# Side-chain swaps in a minibinder against an ABM domain-containing protein

Target, an ABM domain-containing protein: MTKTLYAEFTVKPGSEARVAEMMRELTEQVRREPGNQLFLPYTRESNPREYFVFEVYRDEAAFQEHITADYGARFNGELADHIEEDGSVLTWLQPVH

Starting minibinder: SPKEEALKNLARIAQRARQGSGKAANSVRFLIKNYGDNPDPDTQRGVQLLREALAEYERRMRRAAGISGSSAANQ

Predicted starting complex, target first:
Amino acid sequence: MTKTLYAEFTVKPGSEARVAEMMRELTEQVRREPGNQLFLPYTRESNPREYFVFEVYRDEAAFQEHITADYGARFNGELADHIEEDGSVLTWLQPVH
Amino acid sequence: SPKEEALKNLARIAQRARQGSGKAANSVRFLIKNYGDNPDPDTQRGVQLLREALAEYERRMRRAAGISGSSAANQ
Repeated sequence: MTKTLYAEFTVKPGSEARVAEMMRELTEQVRREPGNQLFLPYTRESNPREYFVFEVYRDEAAFQEHITADYGARFNGELADHIEEDGSVLTWLQPVH
Repeated sequence: SPKEEALKNLARIAQRARQGSGKAANSVRFLIKNYGDNPDPDTQRGVQLLREALAEYERRMRRAAGISGSSAANQ
């Protein structure tokens, strides 16, 4: 069963450029994962420091490979220093139909 | 296999945190937060490895703060 989620976090003032660079690099690496089906980062129009990242993975194992990958660990390790939350906040979704 | 790769990655992250990497400790906290309640037994074994690594990291940081002479609370 596919794993569908979105990640949210709020970038601290002054970290905008660094987080944008980190996200660009992460996006390139994630989209090369065989098990990643979708990886779409956005910011809210009302506040460009508020990130929303929509993600789809083939199955739970594909997501576990993604979230434990070295580049993912580096991203999450550094991200904690640049955001207001204690780390990305993940919300799992299921299809209505 | 994807499960074998995930376990190898967890071991590397855990080792970096045990050795005092603050960024690795951040990653460990994130993974525990997201997988700590997952009922799968293999996942819980990985989570336990991460919890042990974080505990070692925290002991290391408390010892370093004591050696430096800092008395600030929570350091």

All structures and binding outcomes here were predicted by computer rather than measured.

## 1. E5R+G22R

Binder E5, in helix 1, only grazed target E65, and G22, in helix 2, had no steady contact. The variant outperformed the starting design in predicted binding and became the working design.

R5 packed against target E65 and formed a salt bridge with it, while R22 paired with target D81. Binder K23 gained contact with target E78, although L10 and S27 lost some contacts. Matching arginines to acidic residues probably helped, but the swaps were not tested separately.

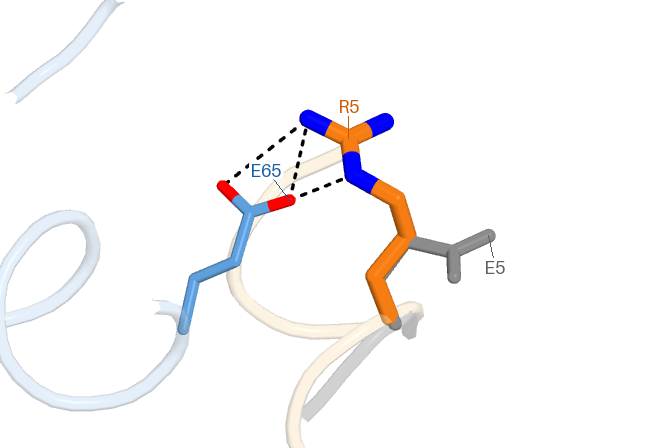
E5R beside target E65, with the old side chain in gray, the new one in orange and the target in blue. The close-ups each come from a single predicted structure, whose polar contacts are dashed; the description keeps to bonds found in a majority of the models.

## 2. N9H+K33A

Binder N9, in helix 1, rested on target T68, while K33, in helix 2, brushed target G87, S88 and V89. There was reason to expect that N9H+K33A made binding far weaker, and it was dropped.

The variant could not be placed confidently on the target, so no contacts were available to explain the loss.

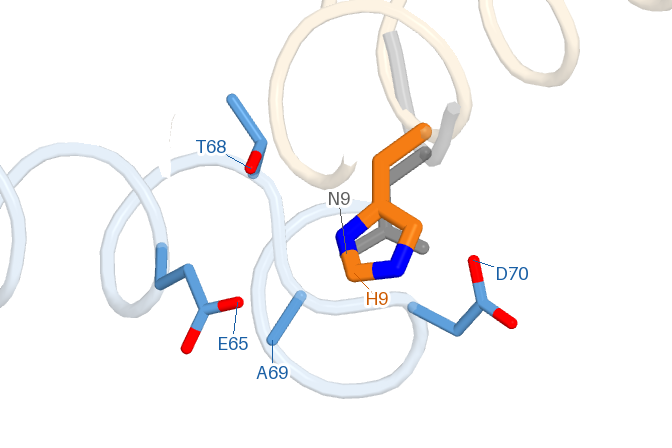
N9H with target E65, T68, A69 and D70.

## 3. P2A+L10I

In binder helix 1, P2 lay against target A61 and E65, and L10 only just reached target T68. Between the working design and this variant, the better predicted binder was the variant, so both swaps were carried forward.

A2 kept the contact with target A61, and binder I10 and L31 both packed against target T68. A closer fit around the threonine's methyl group may explain the gain, though replacing the proline could also have contributed.

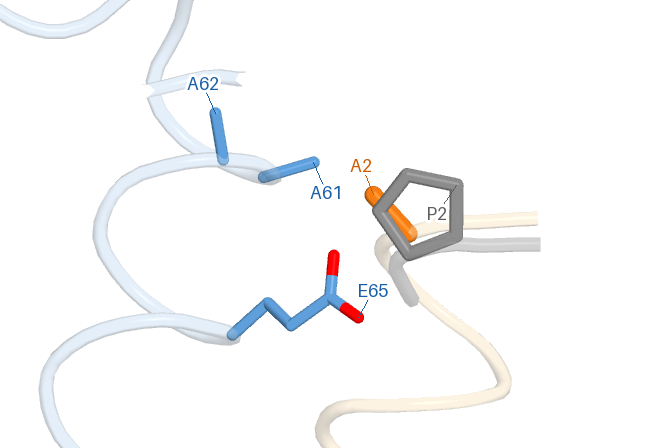
P2A with target A61, A62 and E65.

## 4. S27H+I67R

Binder S27, in helix 2, sat against target A73, whereas the binder's I67, in helix 4, had no lasting contact. The modelled complex bound far less tightly than that of the working design, and neither swap was kept.

H27 touched target A73 and N76 and hydrogen-bonded to the backbone of target I67, but binder L31 lost its contact with target T68. Since binder R67 remained unengaged, the likelier cause was a bulky ring wedged against the target helix.

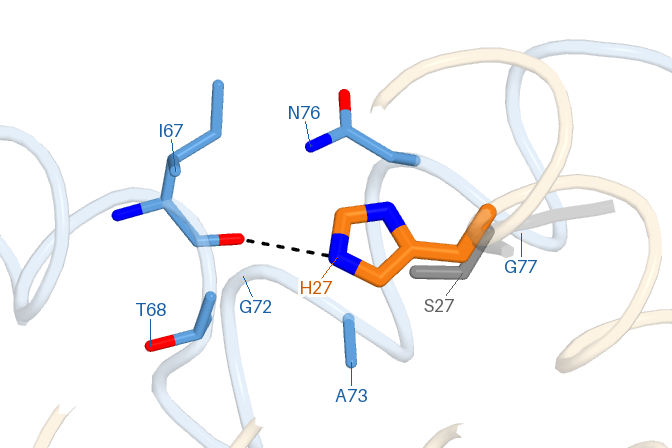
S27H with target I67, T68, A73 and N76.

## 5. R12H+R22K+K23Y

Binder R12, in helix 1, had no steady partner. In helix 2, R22 formed a salt bridge with target D81, and K23 lay along target G77 and E78, pairing with the latter's charge. The variant's predicted binding paralleled that of the working design, which was retained.

H12 also lacked a partner, K22 preserved the bridge to target D81, and Y23 kept the packing without the charge pair. Lysine thus appeared able to stand in for arginine at position 22.

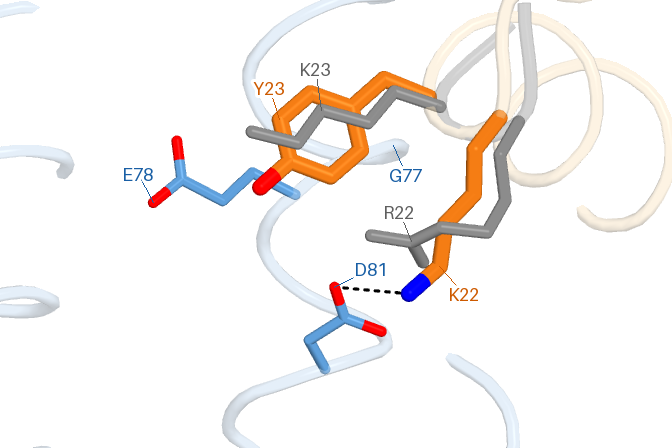
R22K+K23Y with target G77, E78 and D81.

## 6. A2I

Binder A2, at the start of helix 1, touched target A61. A2I was expected to make binding much weaker and was set aside.

I2 reached target E65 as well as A61, and binder S27 and Y35 gained contacts. However, binder A6 and T43 lost their interactions with target Q64, as did L31 with target T68. The larger, branched side chain probably shifted how the binder sat.

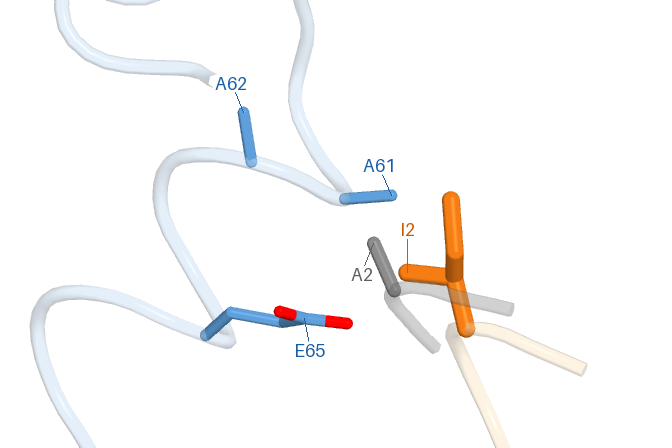
A2I with target A61, A62 and E65.

## 7. K23Y

Binder K23 packed against target G77 and E78 and formed a salt bridge with E78. Of the working design and the K23Y variant, neither was the better predicted binder, and the lysine stayed.

Y23 covered the same target residues. The salt bridge therefore seemed dispensable, at least when an aromatic ring supplied the packing.

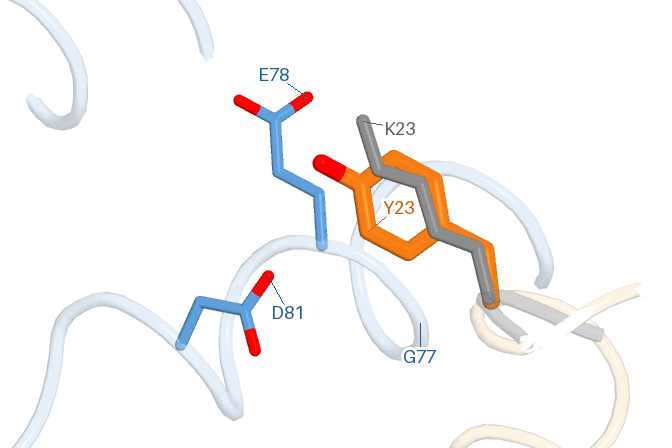
K23Y with target G77, E78 and D81.

## 8. N9H+K23A

Binder N9 packed against and hydrogen-bonded to target T68, while K23 engaged target G77 and E78. The complex was predicted to be far less tightly bound than that of the working design, so the pair was discarded.

H9 kept both interactions with target T68, but A23 no longer reached target E78. Elsewhere, binder L31 lost its packing, and Y35 and T43 lost their hydrogen bonds to target E60 and Q64, respectively. Both variants containing N9H fared badly, suggesting a poor fit for the ring, although that swap was never isolated.

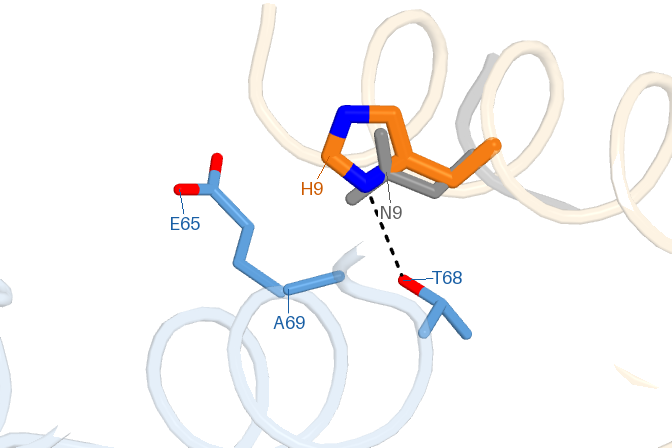
N9H with target E65, T68 and A69.

## 9. R22N

Binder R22 formed a salt bridge with target D81. In predicted binding, the R22N variant underperformed the working design and was not adopted.

The shorter, neutral asparagine scarcely reached the aspartate. Together with the apparent tolerance of lysine, this suggested that position 22 needed a long, positively charged side chain.

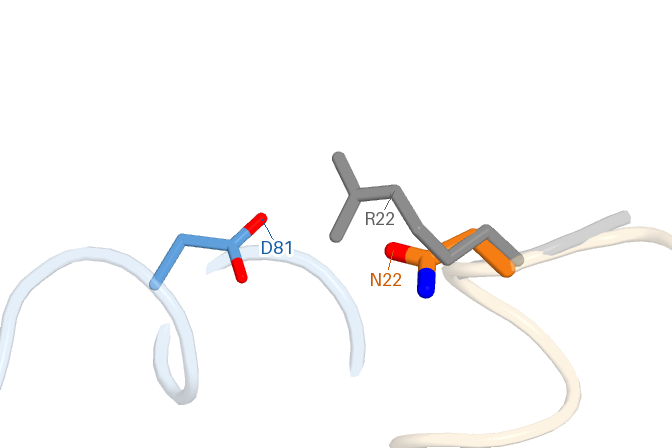
R22N with target D81.

## 10. T43I

Binder T43, in helix 3, hydrogen-bonded to target Q64. There was reason to expect weaker binding with T43I, so the working design was unchanged.

Lacking a hydroxyl, I43 could only pack against target Q64. Binder Y35 gained contact with target I67 but lost its hydrogen bond to target E60. In this background, the packing apparently did not make up for the lost polar interactions.

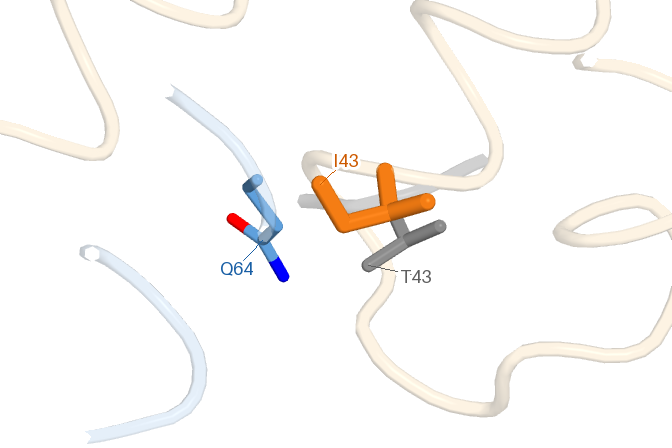
T43I with target Q64.

## 11. I13V

Binder I13, in helix 1, lay against target T68 and A73. The I13V complex was computed to bind about as tightly as that of the working design, and the swap was not carried forward.

The smaller valine made only a glancing contact with target A73, suggesting that the isoleucine's extra packing contributed little.

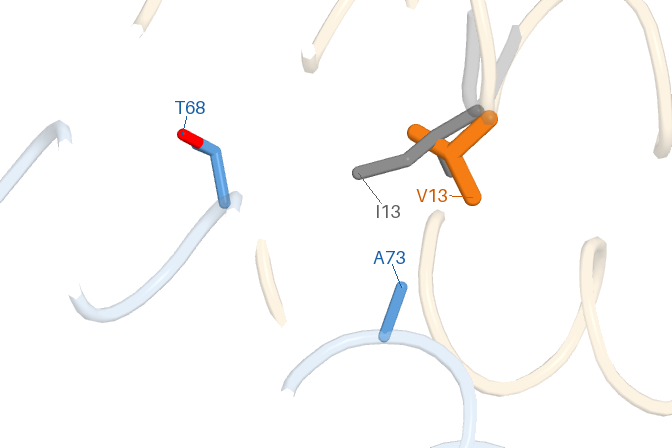
I13V with target T68 and A73.

## 12. K23D+F30Y

In binder helix 2, K23 engaged target G77 and E78, and F30 nestled among target I67, N76, G87, S88 and L90. The working design was a better predicted binder than this variant and remained in place.

D23 made only faint contacts. Y30 gained a hydrogen bond to the backbone of target S88 but lost target L90. Binder K33 bonded to the backbone of target D86, while binder R16 approached the like-charged target R74. An acid near target E78 or a poorer ring fit could each have been responsible.

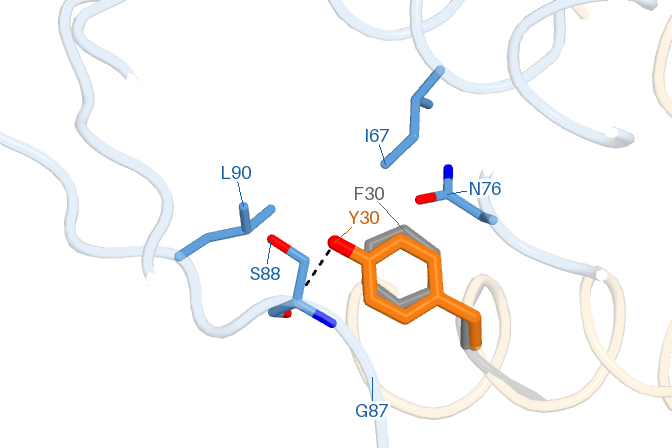
F30Y with target I67, N76, G87, S88 and L90.

## 13. A2V+N9Q

Binder A2 touched target A61, and N9 packed against and hydrogen-bonded to target T68. The variant's predicted binding fell far short of the working design's, and both swaps were dropped.

V2 extended to target E65, and Q9 lost the hydrogen bond. Binder S27 gained bonds to the target backbone, but A6 lost target Q64, and I13 and L31 lost target T68. The resemblance to A2I pointed to branching at position 2, though the longer Q9 may also have mattered.

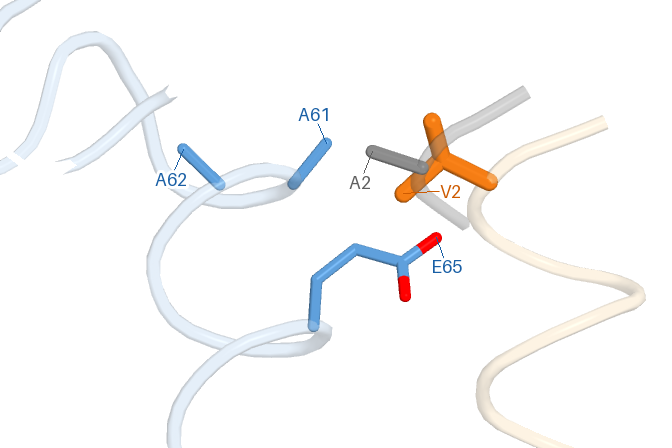
A2V with target A61, A62 and E65.

## 14. F30R

Binder F30 occupied the patch formed by target I67, N76, G87, S88 and L90. F30R was expected to weaken binding greatly, and the phenylalanine was kept.

No reliable bound arrangement emerged. A flexible, charged side chain was presumably a poor substitute for an aromatic ring beside nonpolar target I67 and L90.

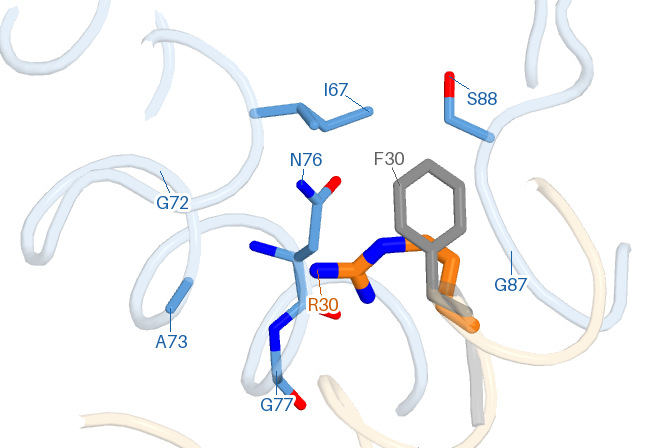
F30R laid onto the working design's pose, with target I67, N76, G87 and S88.

## 15. Y35L

Binder Y35, in helix 2, hydrogen-bonded to target E60 and leaned on target F63 and Q64. The modelled Y35L complex bound more tightly, and this variant became the working design.

L35 packed against target Q64, while binder N38, in the following loop, took over the hydrogen bond to target E60. The smaller leucine may have allowed a closer fit without leaving the glutamate unpartnered.

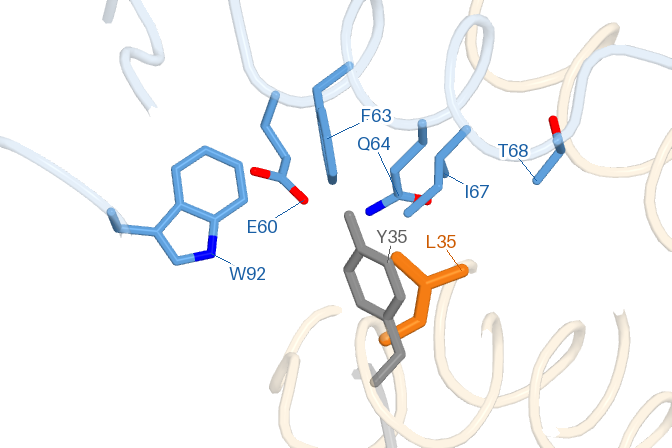
Y35L with target E60, F63, Q64 and I67.

## 16. I13L+S27A+T43I

Binder I13 touched target T68 and A73, S27 touched target A73, and T43 packed against and hydrogen-bonded to target Q64. Between the working design and this variant, the predictions favored the variant, and all three swaps were kept.

L13 and A27 rested on target A73, I43 on target Q64, and binder A6 gained contact with target T68. The binder lost the hydrogen bond from N9 to target T68, the salt bridge from R16 to target D70 and the packing of L35 against target Q64. The contacts did not readily explain the gain, though a more nonpolar face may have helped. T43I had been unfavorable alone, so either its effect depended on its surroundings, now including L35, or the other swaps outweighed it.

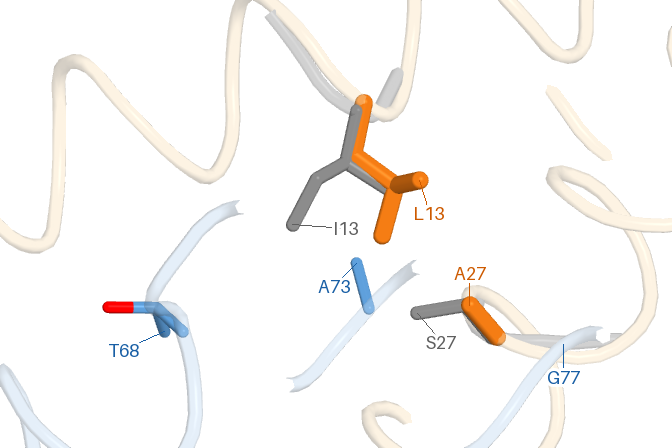
I13L+S27A with target T68, A73 and G77.

## Final design and target preferences

Variant 16 was the best overall, with a confidently modelled interface and far better predicted binding than the start. It carried P2A+E5R+L10I+I13L+G22R+S27A+Y35L+T43I.

Final sequence: SAKERALKNIARLAQRARQGSRKAANAVRFLIKNLGDNPDPDIQRGVQLLREALAEYERRMRRAAGISGSSAANQ

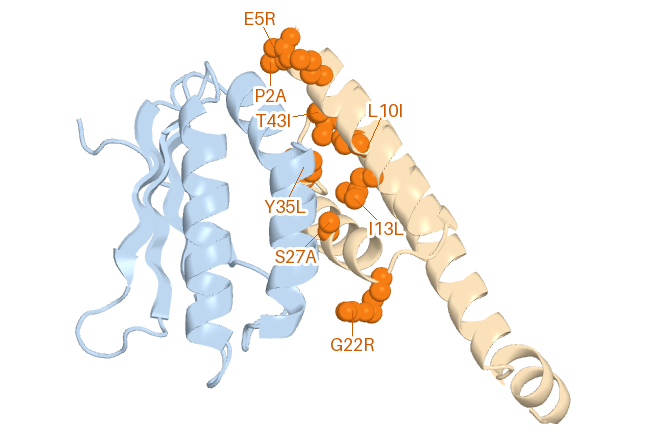
The final complex, with the target in pale blue, the binder in pale orange and the side chains that differ from the start as orange spheres.

The predictions favored a compact, largely nonpolar binder face flanked by positive charge. Phenylalanine at position 30 suited the patch around target I67, N76, S88 and L90. Aliphatic residues at 6, 10, 31 and 35 covered target Q64, I67 and T68, with leucine preferred to tyrosine at 35. Long basic residues at 5 and 22 matched target E65 and D81, the evidence being clearest at 22. Binder N26 and N38 supplied hydrogen bonds to the target's G77 backbone and E60, respectively. Position 23 accepted lysine or tyrosine, and 13 accepted several aliphatic residues, whereas isoleucine at 43 was favored only as part of a combination.

The predictions also favored keeping binder positions 2 and 27 small and position 9 as asparagine. The clearest things to avoid were isoleucine at 2, a short neutral residue at 22 and arginine at 30. Histidine at 9 or 27, glutamine at 9, valine at 2, alanine or aspartate at 23 and tyrosine at 30 also warranted caution, although each was seen only alongside another swap.